The starting design was a 118-residue nanobody (VHH), modelled against a DUF3211 domain-containing protein from Acidianus. It sat with all three of its binding loops, CDR1 to CDR3, on a patch of target helices, strands and loops. All structures and binding outcomes described here were predicted by computation, and none came from an assay.

Target sequence: MLIVDEIPIKLYGNEIKIFADPEFLLPNLLGGEMVKVDGKEFTAQIPMRGGGAMIAFGSIMVSSNSVTYFIDIAGYGKGKGGKIKLTLNSSIIRIEIDMKLPIEILNAGVIKGKVKDFKTKIEELLRQERIRRKL

Starting binder sequence: QVQLVESGGGLVQAGGSLRLSCAASRSIFRTYDMGWYRQAPGKQRELVADISRVGVPLYADSVKGRFTIARDNAKNTAYLQMNSLKPEDTAVYYCNAERLYGRPRQLWGQGTQVTVSS

This is the structural model for those sequences.
Amino acid sequence: MLIVDEIPIKLYGNEIKIFADPEFLLPNLLGGEMVKVDGKEFTAQIPMRGGGAMIAFGSIMVSSNSVTYFIDIAGYGKGKGGKIKLTLNSSIIRIEIDMKLPIEILNAGVIKGKVKDFKTKIEELLRQERIRRKL
Amino acid sequence: QVQLVESGGGLVQAGGSLRLSCAASRSIFRTYDMGWYRQAPGKQRELVADISRVGVPLYADSVKGRFTIARDNAKNTAYLQMNSLKPEDTAVYYCNAERLYGRPRQLWGQGTQVTVSS
């Protein structure tokens, strides 16, 4: 599935550091919790539709104004997960989610709901993170 | 027990360069953000630069374009390359390691003096 959304928001130029942290992005966007973060690599538990959790693992690629999370799902074939890309400028966060997840884990409707919730929370989440990181 | 050890400070003329190093334990280095703070006499300690565990740097406005932070996970070391030094860069420079999630923790080195003569 491919989901693209934009969030009008004022940014101050340091937010790529926040979004490039999997311990910030993955729980607040997808739910669940981190199992391990090791440099640019991560492992997370992500809640499945209907109960339980899947193990997601992957890596992060960062540029000056974007971050891409490459995600694979334990027990599924290579390339069956996907990616999440965030692109930042001074007035917009652009979110691109391209994932091929089984419907019992996360479907397009669930992901769109998570993005909607994220959009309602992100301004306050960033305010809290700037304080936490002393930015 | 994890310790941070700074090195590379000293006396340099204005316009000169120094490279600070901060050695940390290998396991902490991969789970912590690394940074440099400085404190001049009579002033509050201020952030100079930091670099997240995924390699995203942040610089104070006063040092942008002159200083470069880097980390080498294989050597468990963070570096601060300081170019085009000015007398106002004179301070004690402290290495900092910070874990923001899970059980938050901060670690500090003992500091290294940087003196920039005019």

Numbering is sequential along each chain and follows no antibody scheme, and residues belong to the binder unless marked as the target's. In CDR1, Arg30 formed a salt bridge with target Asp38, while Asp33 joined Asp50 of CDR2 in pairing with target Lys17. Also in CDR2, Arg53 paired with target Asp21 and Glu23, Val54 rested on target Ala20 and Lys40, and Val56 lay against target Lys17 and Val62. In CDR3, Glu98 paired with target Lys134, and Leu100 and Tyr101 together engaged target Glu23, Glu129, Arg132 and Arg133. Each variant was made from, and compared with, the best design up to that point, termed the baseline.

The edits p.Leu100Tyr + p.Pro104Ile greatly raised the predicted affinity. Leu100 had rested against target Arg133 and made a backbone hydrogen bond to target Arg132, whereas Tyr100 lay against both arginines. An aromatic ring offers a broad face to arginine side chains, which may explain the gain. Position 104, also in CDR3, held no steady contact before or after, but the two edits were not tested separately. Elsewhere, Thr31, Arg53 and Val54 gained contacts with target Val37, Gly39 and Val62, respectively. This variant became the baseline.

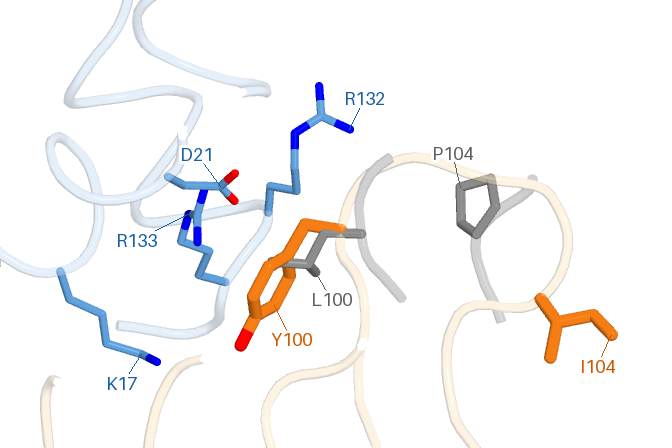
The edits p.Leu100Tyr + p.Pro104Ile, with old side chains in gray, new ones in orange, and target Lys17, Asp21, Arg132 and Arg133 in blue. Each close-up shows one of several predicted models, with close polar atoms joined by dashes; some don't hold up in repeat predictions, and the text doesn't count them.

When p.Pro57Leu + p.Arg105Thr was made, predicted binding went down. Neither proline nor leucine at CDR2 position 57 engaged the target. Threonine at 105 removed a positive charge lying close to target Arg132, which might have been expected to help. However, Tyr100 lost its packing on that arginine, Arg99 its salt bridge with target Glu23, and Val54 its contact with target Val62. New contacts from Arg30 and Leu58 apparently did not compensate, and the edits were dropped.

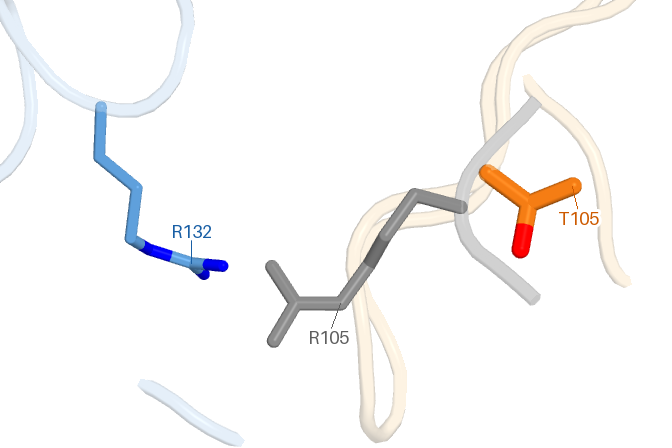
The edit p.Arg105Thr, shown with target Arg132.

For p.Arg30Gln + p.Thr31Ile + p.Val56Ile, binding was expected to fall. Gln30 kept the backbone hydrogen bond with target Gly39 and added another bond to that backbone, but, being neutral, could not form the salt bridge with target Asp38. Ile31 met target Val37 as threonine had, and the larger Ile56 extended its reach to target Ile16. Since packing was preserved, the missing charge pair was a plausible cause. The baseline was retained.

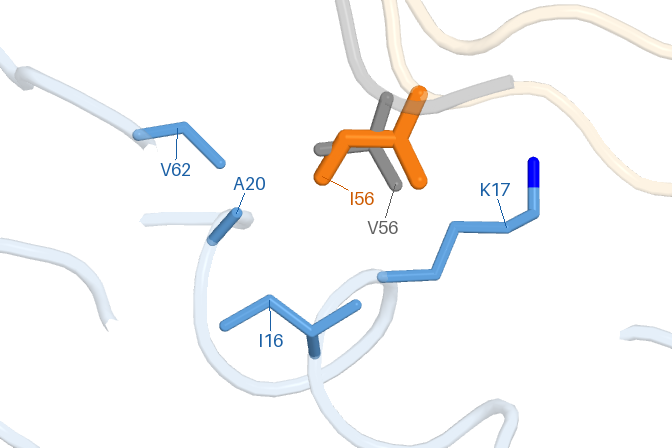
The edit p.Val56Ile, shown with target Ile16, Lys17, Ala20 and Val62.

Carrying p.Leu58Ile + p.Gln106Arg, the modelled complex appeared less stable than the baseline. In CDR2, Leu58 had only grazed target Leu135, and Ile58 settled instead on target Asn14 and Lys17. In CDR3, Arg106 bonded to the backbone of target Arg132 but brought a positive charge near target Lys134. That repulsion, or the loss of the contact between Thr31 and target Val37, may have outweighed the additions. Neither edit was kept.

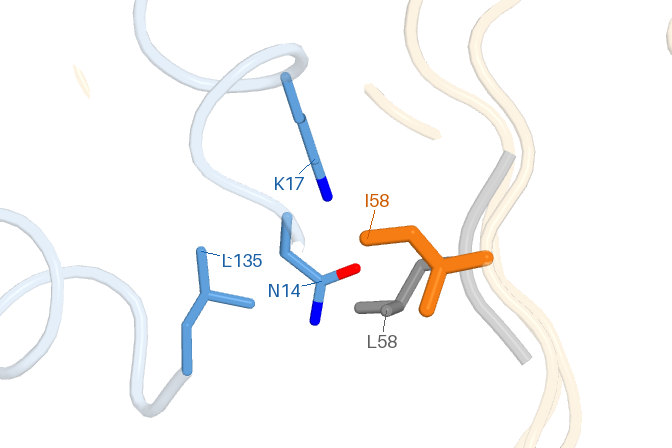
The edit p.Leu58Ile, shown with target Asn14, Lys17 and Leu135.

The edits p.Arg105Thr + p.Gln106Thr lowered the predicted affinity. The original residues had lain near target Arg132 and Lys134, and neither of the shorter threonines made a lasting contact. The salt bridges from Asp33 to target Lys17 and from Arg99 to target Glu23 disappeared, as did the Thr31 contact. This suggested that the end of CDR3 influenced how the other parts of the binder were seated. The variant was set aside.

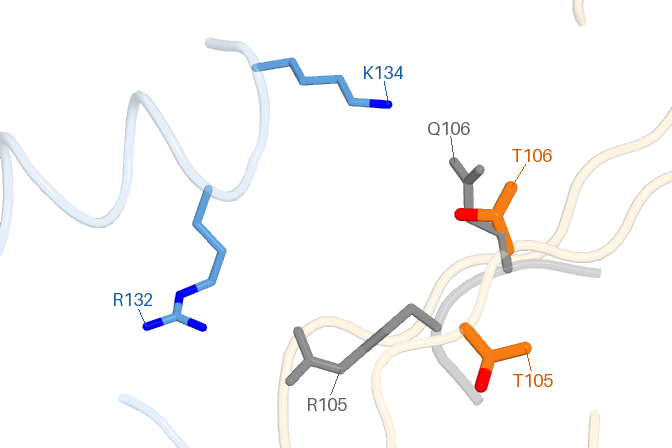
The edits p.Arg105Thr + p.Gln106Thr, shown with target Arg132 and Lys134.

When p.Glu98Ala + p.Tyr100Pro was introduced, predicted binding went down sharply. In the baseline, Glu98 no longer held a steady target contact, while Tyr100 lay against target Arg132 and Arg133. The variant could not be placed on the target with confidence, so its contacts offered no explanation and neither edit could be singled out. Both were dropped.

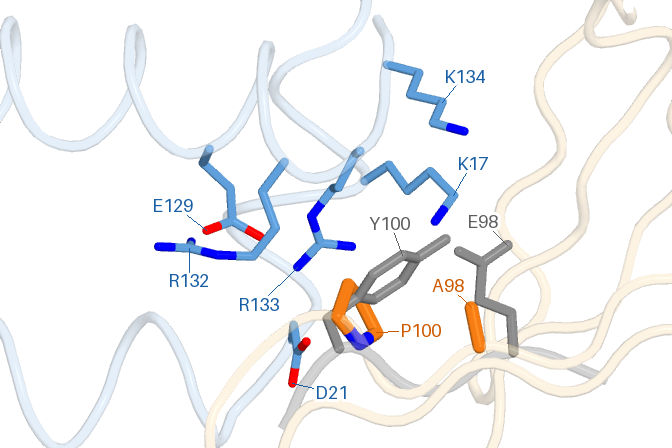
The edits p.Glu98Ala + p.Tyr100Pro, shown with target Lys17, Asp21, Glu129, Arg132, Arg133 and Lys134.

For p.Thr31Tyr + p.Leu58Ser, binding was expected to fall steeply. A bulky ring replaced the small threonine that had rested on target Val37, and a short polar side chain replaced the leucine near target Leu135. Crowding at the first site or lost hydrophobic surface at the second was conceivable, but no reliable binding geometry emerged to distinguish them. The baseline stood.

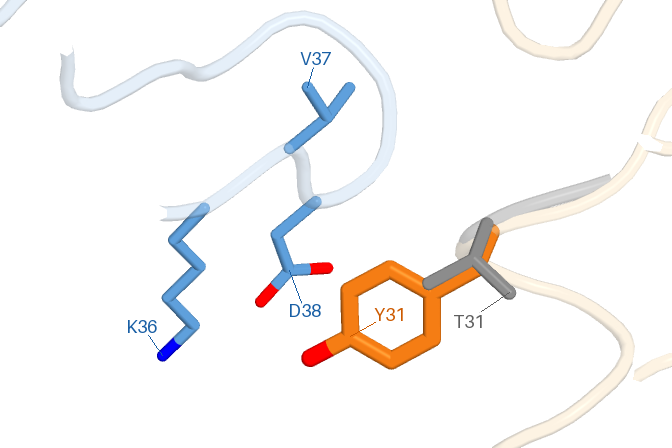
The edit p.Thr31Tyr, shown with target Lys36, Val37 and Asp38.

Carrying p.Arg53Ile + p.Tyr100Glu, the modelled complex appeared far less stable than the baseline. Isoleucine could not reproduce the salt bridges from Arg53 to target Asp21 and Glu23. Glutamate at 100 complemented target Arg132 and Arg133 in charge but lacked the ring that had lain against them. Either loss could have mattered, although the variant's placement was too uncertain to tell. It was not carried forward.

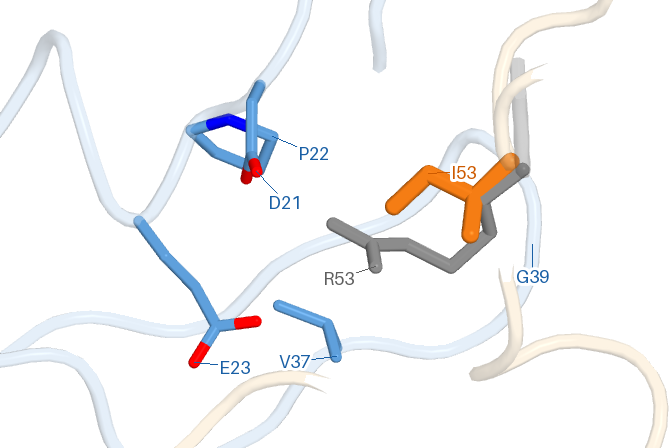
The edit p.Arg53Ile, with the variant laid onto the baseline's pose, shown with target Asp21, Pro22, Glu23, Val37 and Gly39.

The edits p.Leu58Phe + p.Tyr101Arg greatly lowered the predicted affinity. Leu58 had been peripheral, whereas Tyr101 had nestled among target Glu23, Phe24 and Arg132 and hydrogen-bonded to target Glu129. Removal of the tyrosine was therefore the likelier cause, though there was no dependable model of the complex to support that inference. Both edits were discarded.

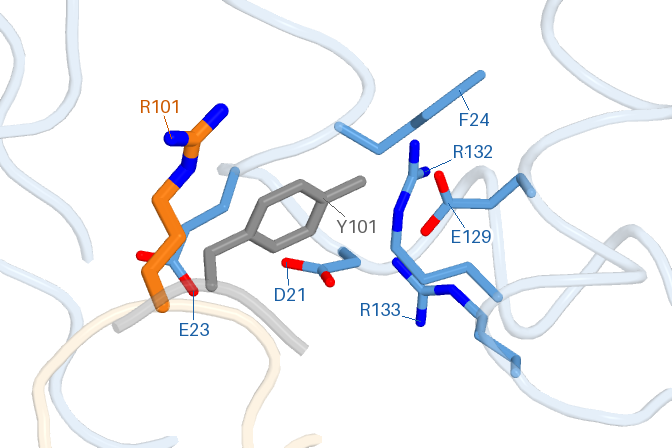
The edit p.Tyr101Arg, shown with target Asp21, Glu23, Phe24, Glu129, Arg132 and Arg133.

When p.Tyr101His + p.Gln106Thr was made, predicted binding went down. The smaller His101 touched and hydrogen-bonded to target Glu23 but gave up target Phe24, Glu129 and Arg132, suggesting that it was too short to span the site. Thr106 did not engage the target, and Thr31 and Arg53 lost their packing on target Val37 and Gly39, respectively. The baseline was unchanged.

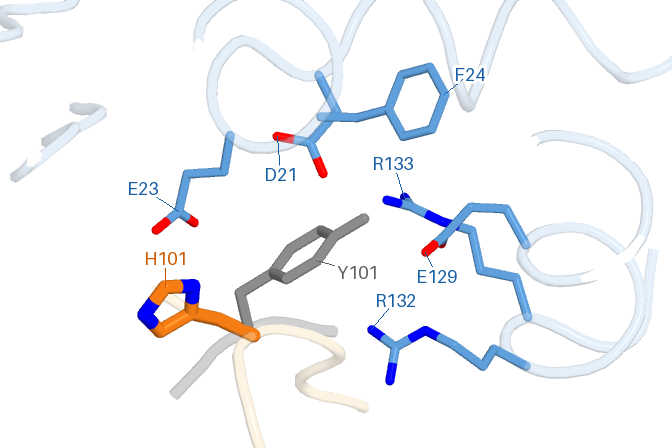
The edit p.Tyr101His, shown with target Asp21, Glu23, Phe24, Glu129, Arg132 and Arg133.

For p.Arg30Lys + p.Val56Leu + p.Tyr101Arg, binding was expected to fall by a wide margin. Lys30 retained the positive charge but not the salt bridge with target Asp38, and Leu56 traded target Val62 for target Ile16. Arg101 paired with target Glu129, yet lost target Phe24 and placed its charge beside target Arg132 and Arg133. A site lined with both acids and bases probably suited a neutral ring better than a charged group. Thr31 also lost its contact, and none of the edits was kept.

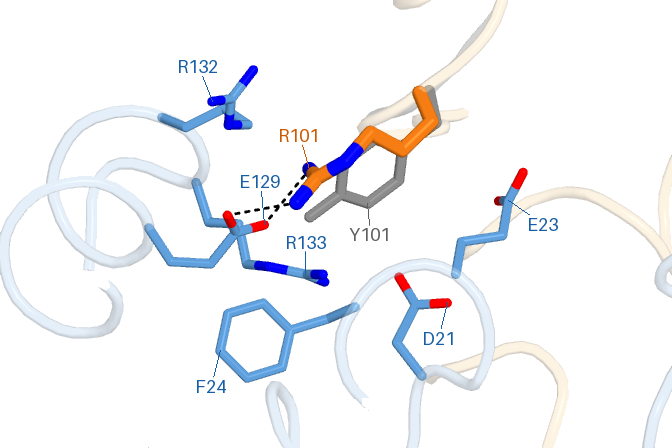
The edit p.Tyr101Arg, drawn among target Asp21, Glu23, Phe24, Glu129, Arg132 and Arg133.

Carrying p.Tyr101Phe + p.Arg105Glu, the modelled complex appeared less stable than the baseline. Phe101 lacked the hydrogen bond to target Glu129 and stayed in contact only with target Glu23, which hinted that the tyrosine hydroxyl helped position the ring. Glu105 reversed the charge near target Arg132 but formed no salt bridge with it. The Thr31 contact was again lost, and the variant was set aside.

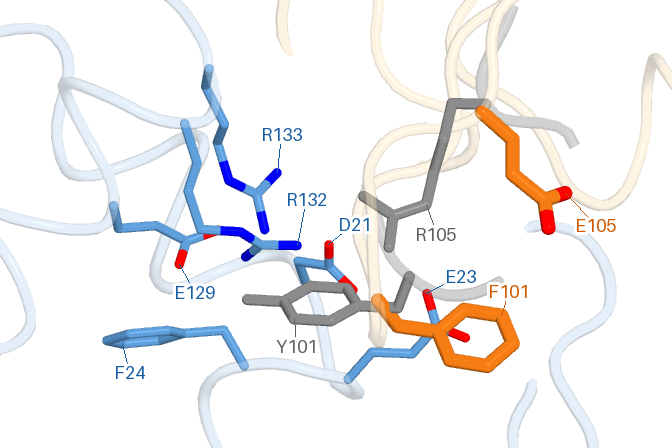
The edits p.Tyr101Phe + p.Arg105Glu, shown with target Asp21, Glu23, Phe24, Glu129, Arg132 and Arg133.

The edits p.Tyr100Pro + p.Gln106His raised the predicted affinity. Pro100 kept the packing on target Arg133 and exchanged that on target Arg132 for a backbone hydrogen bond, while His106 made no lasting contact. Arg105 now bonded to the backbone of target Arg132, and Tyr101 and Leu58 closed onto target Glu129 and Leu135, respectively. Proline was thus tolerated at 100, so the earlier result with p.Glu98Ala + p.Tyr100Pro probably reflected the loss of Glu98 or the different combination. This variant became the baseline.

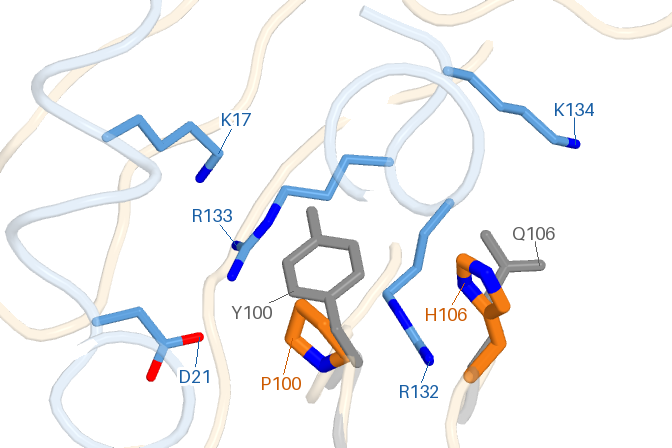
The edits p.Tyr100Pro + p.Gln106His, shown with target Lys17, Asp21, Arg132, Arg133 and Lys134.

When p.Pro100Tyr + p.Arg105Thr was introduced, predicted binding went down. Tyr100 touched target Arg133 without the backbone bond to target Arg132, and Thr105 lost both the packing and the hydrogen bond that Arg105 had made there. The newly gained Leu58 and Tyr101 contacts also vanished. Arg105 seemed to contribute more than its charge repulsion cost. The baseline was retained.

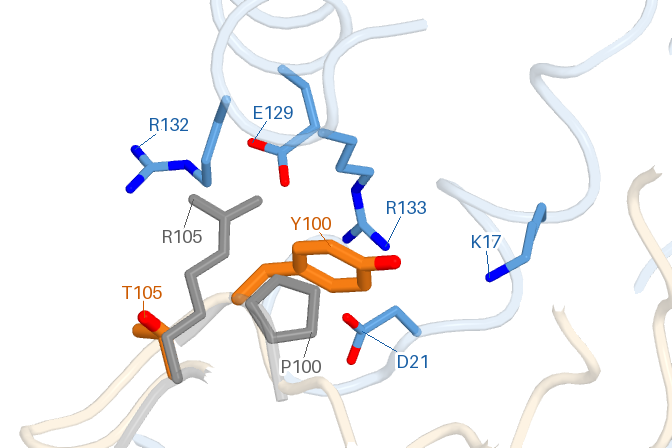
The edits p.Pro100Tyr + p.Arg105Thr, shown with target Lys17, Asp21, Glu129, Arg132 and Arg133.

For p.Pro57Leu + p.Pro100Tyr + p.Arg105Thr, binding was expected to fall sharply. Tyr100 lay against target Lys17 and Arg133, but positions 100 and 105 again lost their bonds to target Arg132. Despite some new packing elsewhere, Arg99, Tyr101 and Leu58 parted from target Glu23, Phe24 and Leu135, respectively. Only Leu57 distinguished this variant from the preceding one, so it appeared harmful in this setting, presumably indirectly, since it made no steady contact. The edits were dropped.

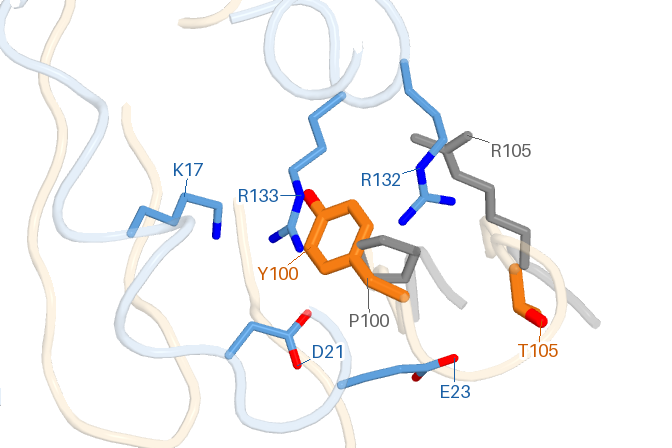
The edits p.Pro100Tyr + p.Arg105Thr, shown with target Lys17, Asp21, Glu23, Arg132 and Arg133.

Carrying p.Pro57Leu + p.Pro100Tyr + p.Gly102Pro, the modelled complex appeared more stable than the baseline. Tyr100 preserved proline's contacts with target Arg132 and Arg133 and added packing and a hydrogen bond to target Lys17. Tyr101 gained a hydrogen bond to target Arg132, Ile104 settled against the same residue, and Arg30 closed onto target Gly39, while Thr31, Leu58 and Tyr101 gave up some packing. Neither Leu57 nor Pro102 engaged the target. Replacing flexible glycine with proline may have stiffened CDR3 in a useful shape, but this variant also differed from the preceding one in retaining Arg105, so the credit could not be assigned. All three edits were kept.

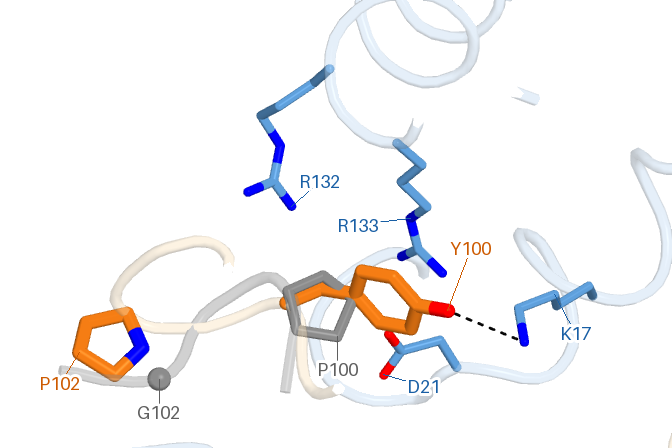
The edits p.Pro100Tyr + p.Gly102Pro, shown with target Lys17, Asp21, Arg132 and Arg133.

That variant was the best overall, with a confidently modelled interface and far better predicted binding than the starting design. Its net edits were p.Pro57Leu + p.Leu100Tyr + p.Gly102Pro + p.Pro104Ile + p.Gln106His.

Final binder sequence: QVQLVESGGGLVQAGGSLRLSCAASRSIFRTYDMGWYRQAPGKQRELVADISRVGVLLYADSVKGRFTIARDNAKNTAYLQMNSLKPEDTAVYYCNAERYYPRIRHLWGQGTQVTVSS

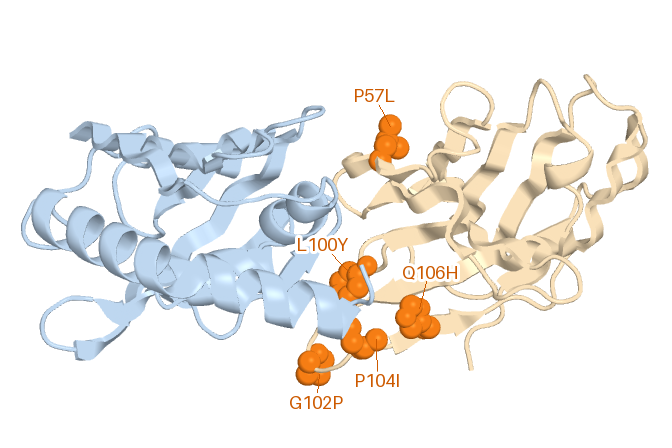
The whole final complex, with the target in pale blue, the binder in pale orange, and side chains that differ from the start as orange spheres.

Taken together, the predictions favored a CDR3 that laid neutral side chains against target Arg132 and Arg133. Tyrosine was preferred at 101, where it both packed among target Glu23, Phe24 and Arg132 and bonded to target Glu129. Position 100 accepted tyrosine or proline depending on its neighbors, with tyrosine able to reach target Lys17 as well, and the best design added Pro102 and a hydrophobic Ile104. Outside CDR3, the favored interface kept acidic Asp33 and Asp50 at target Lys17, Arg30 at target Asp38, and Arg53, which ended against target Val37 and Gly39 without its earlier salt bridges. Aliphatic Val54, Val56 and Leu58 covered target Asn14, Ile16, Lys17, Lys40, Ile60 and Val62.

The predictions disfavored every variant that replaced Tyr101 or Arg105, even though the latter sat near a like charge, as well as those that altered Arg30, Thr31, Arg53, Val56, Leu58 or Glu98. Because edits always came in groups, these preferences applied most securely to the combinations tried.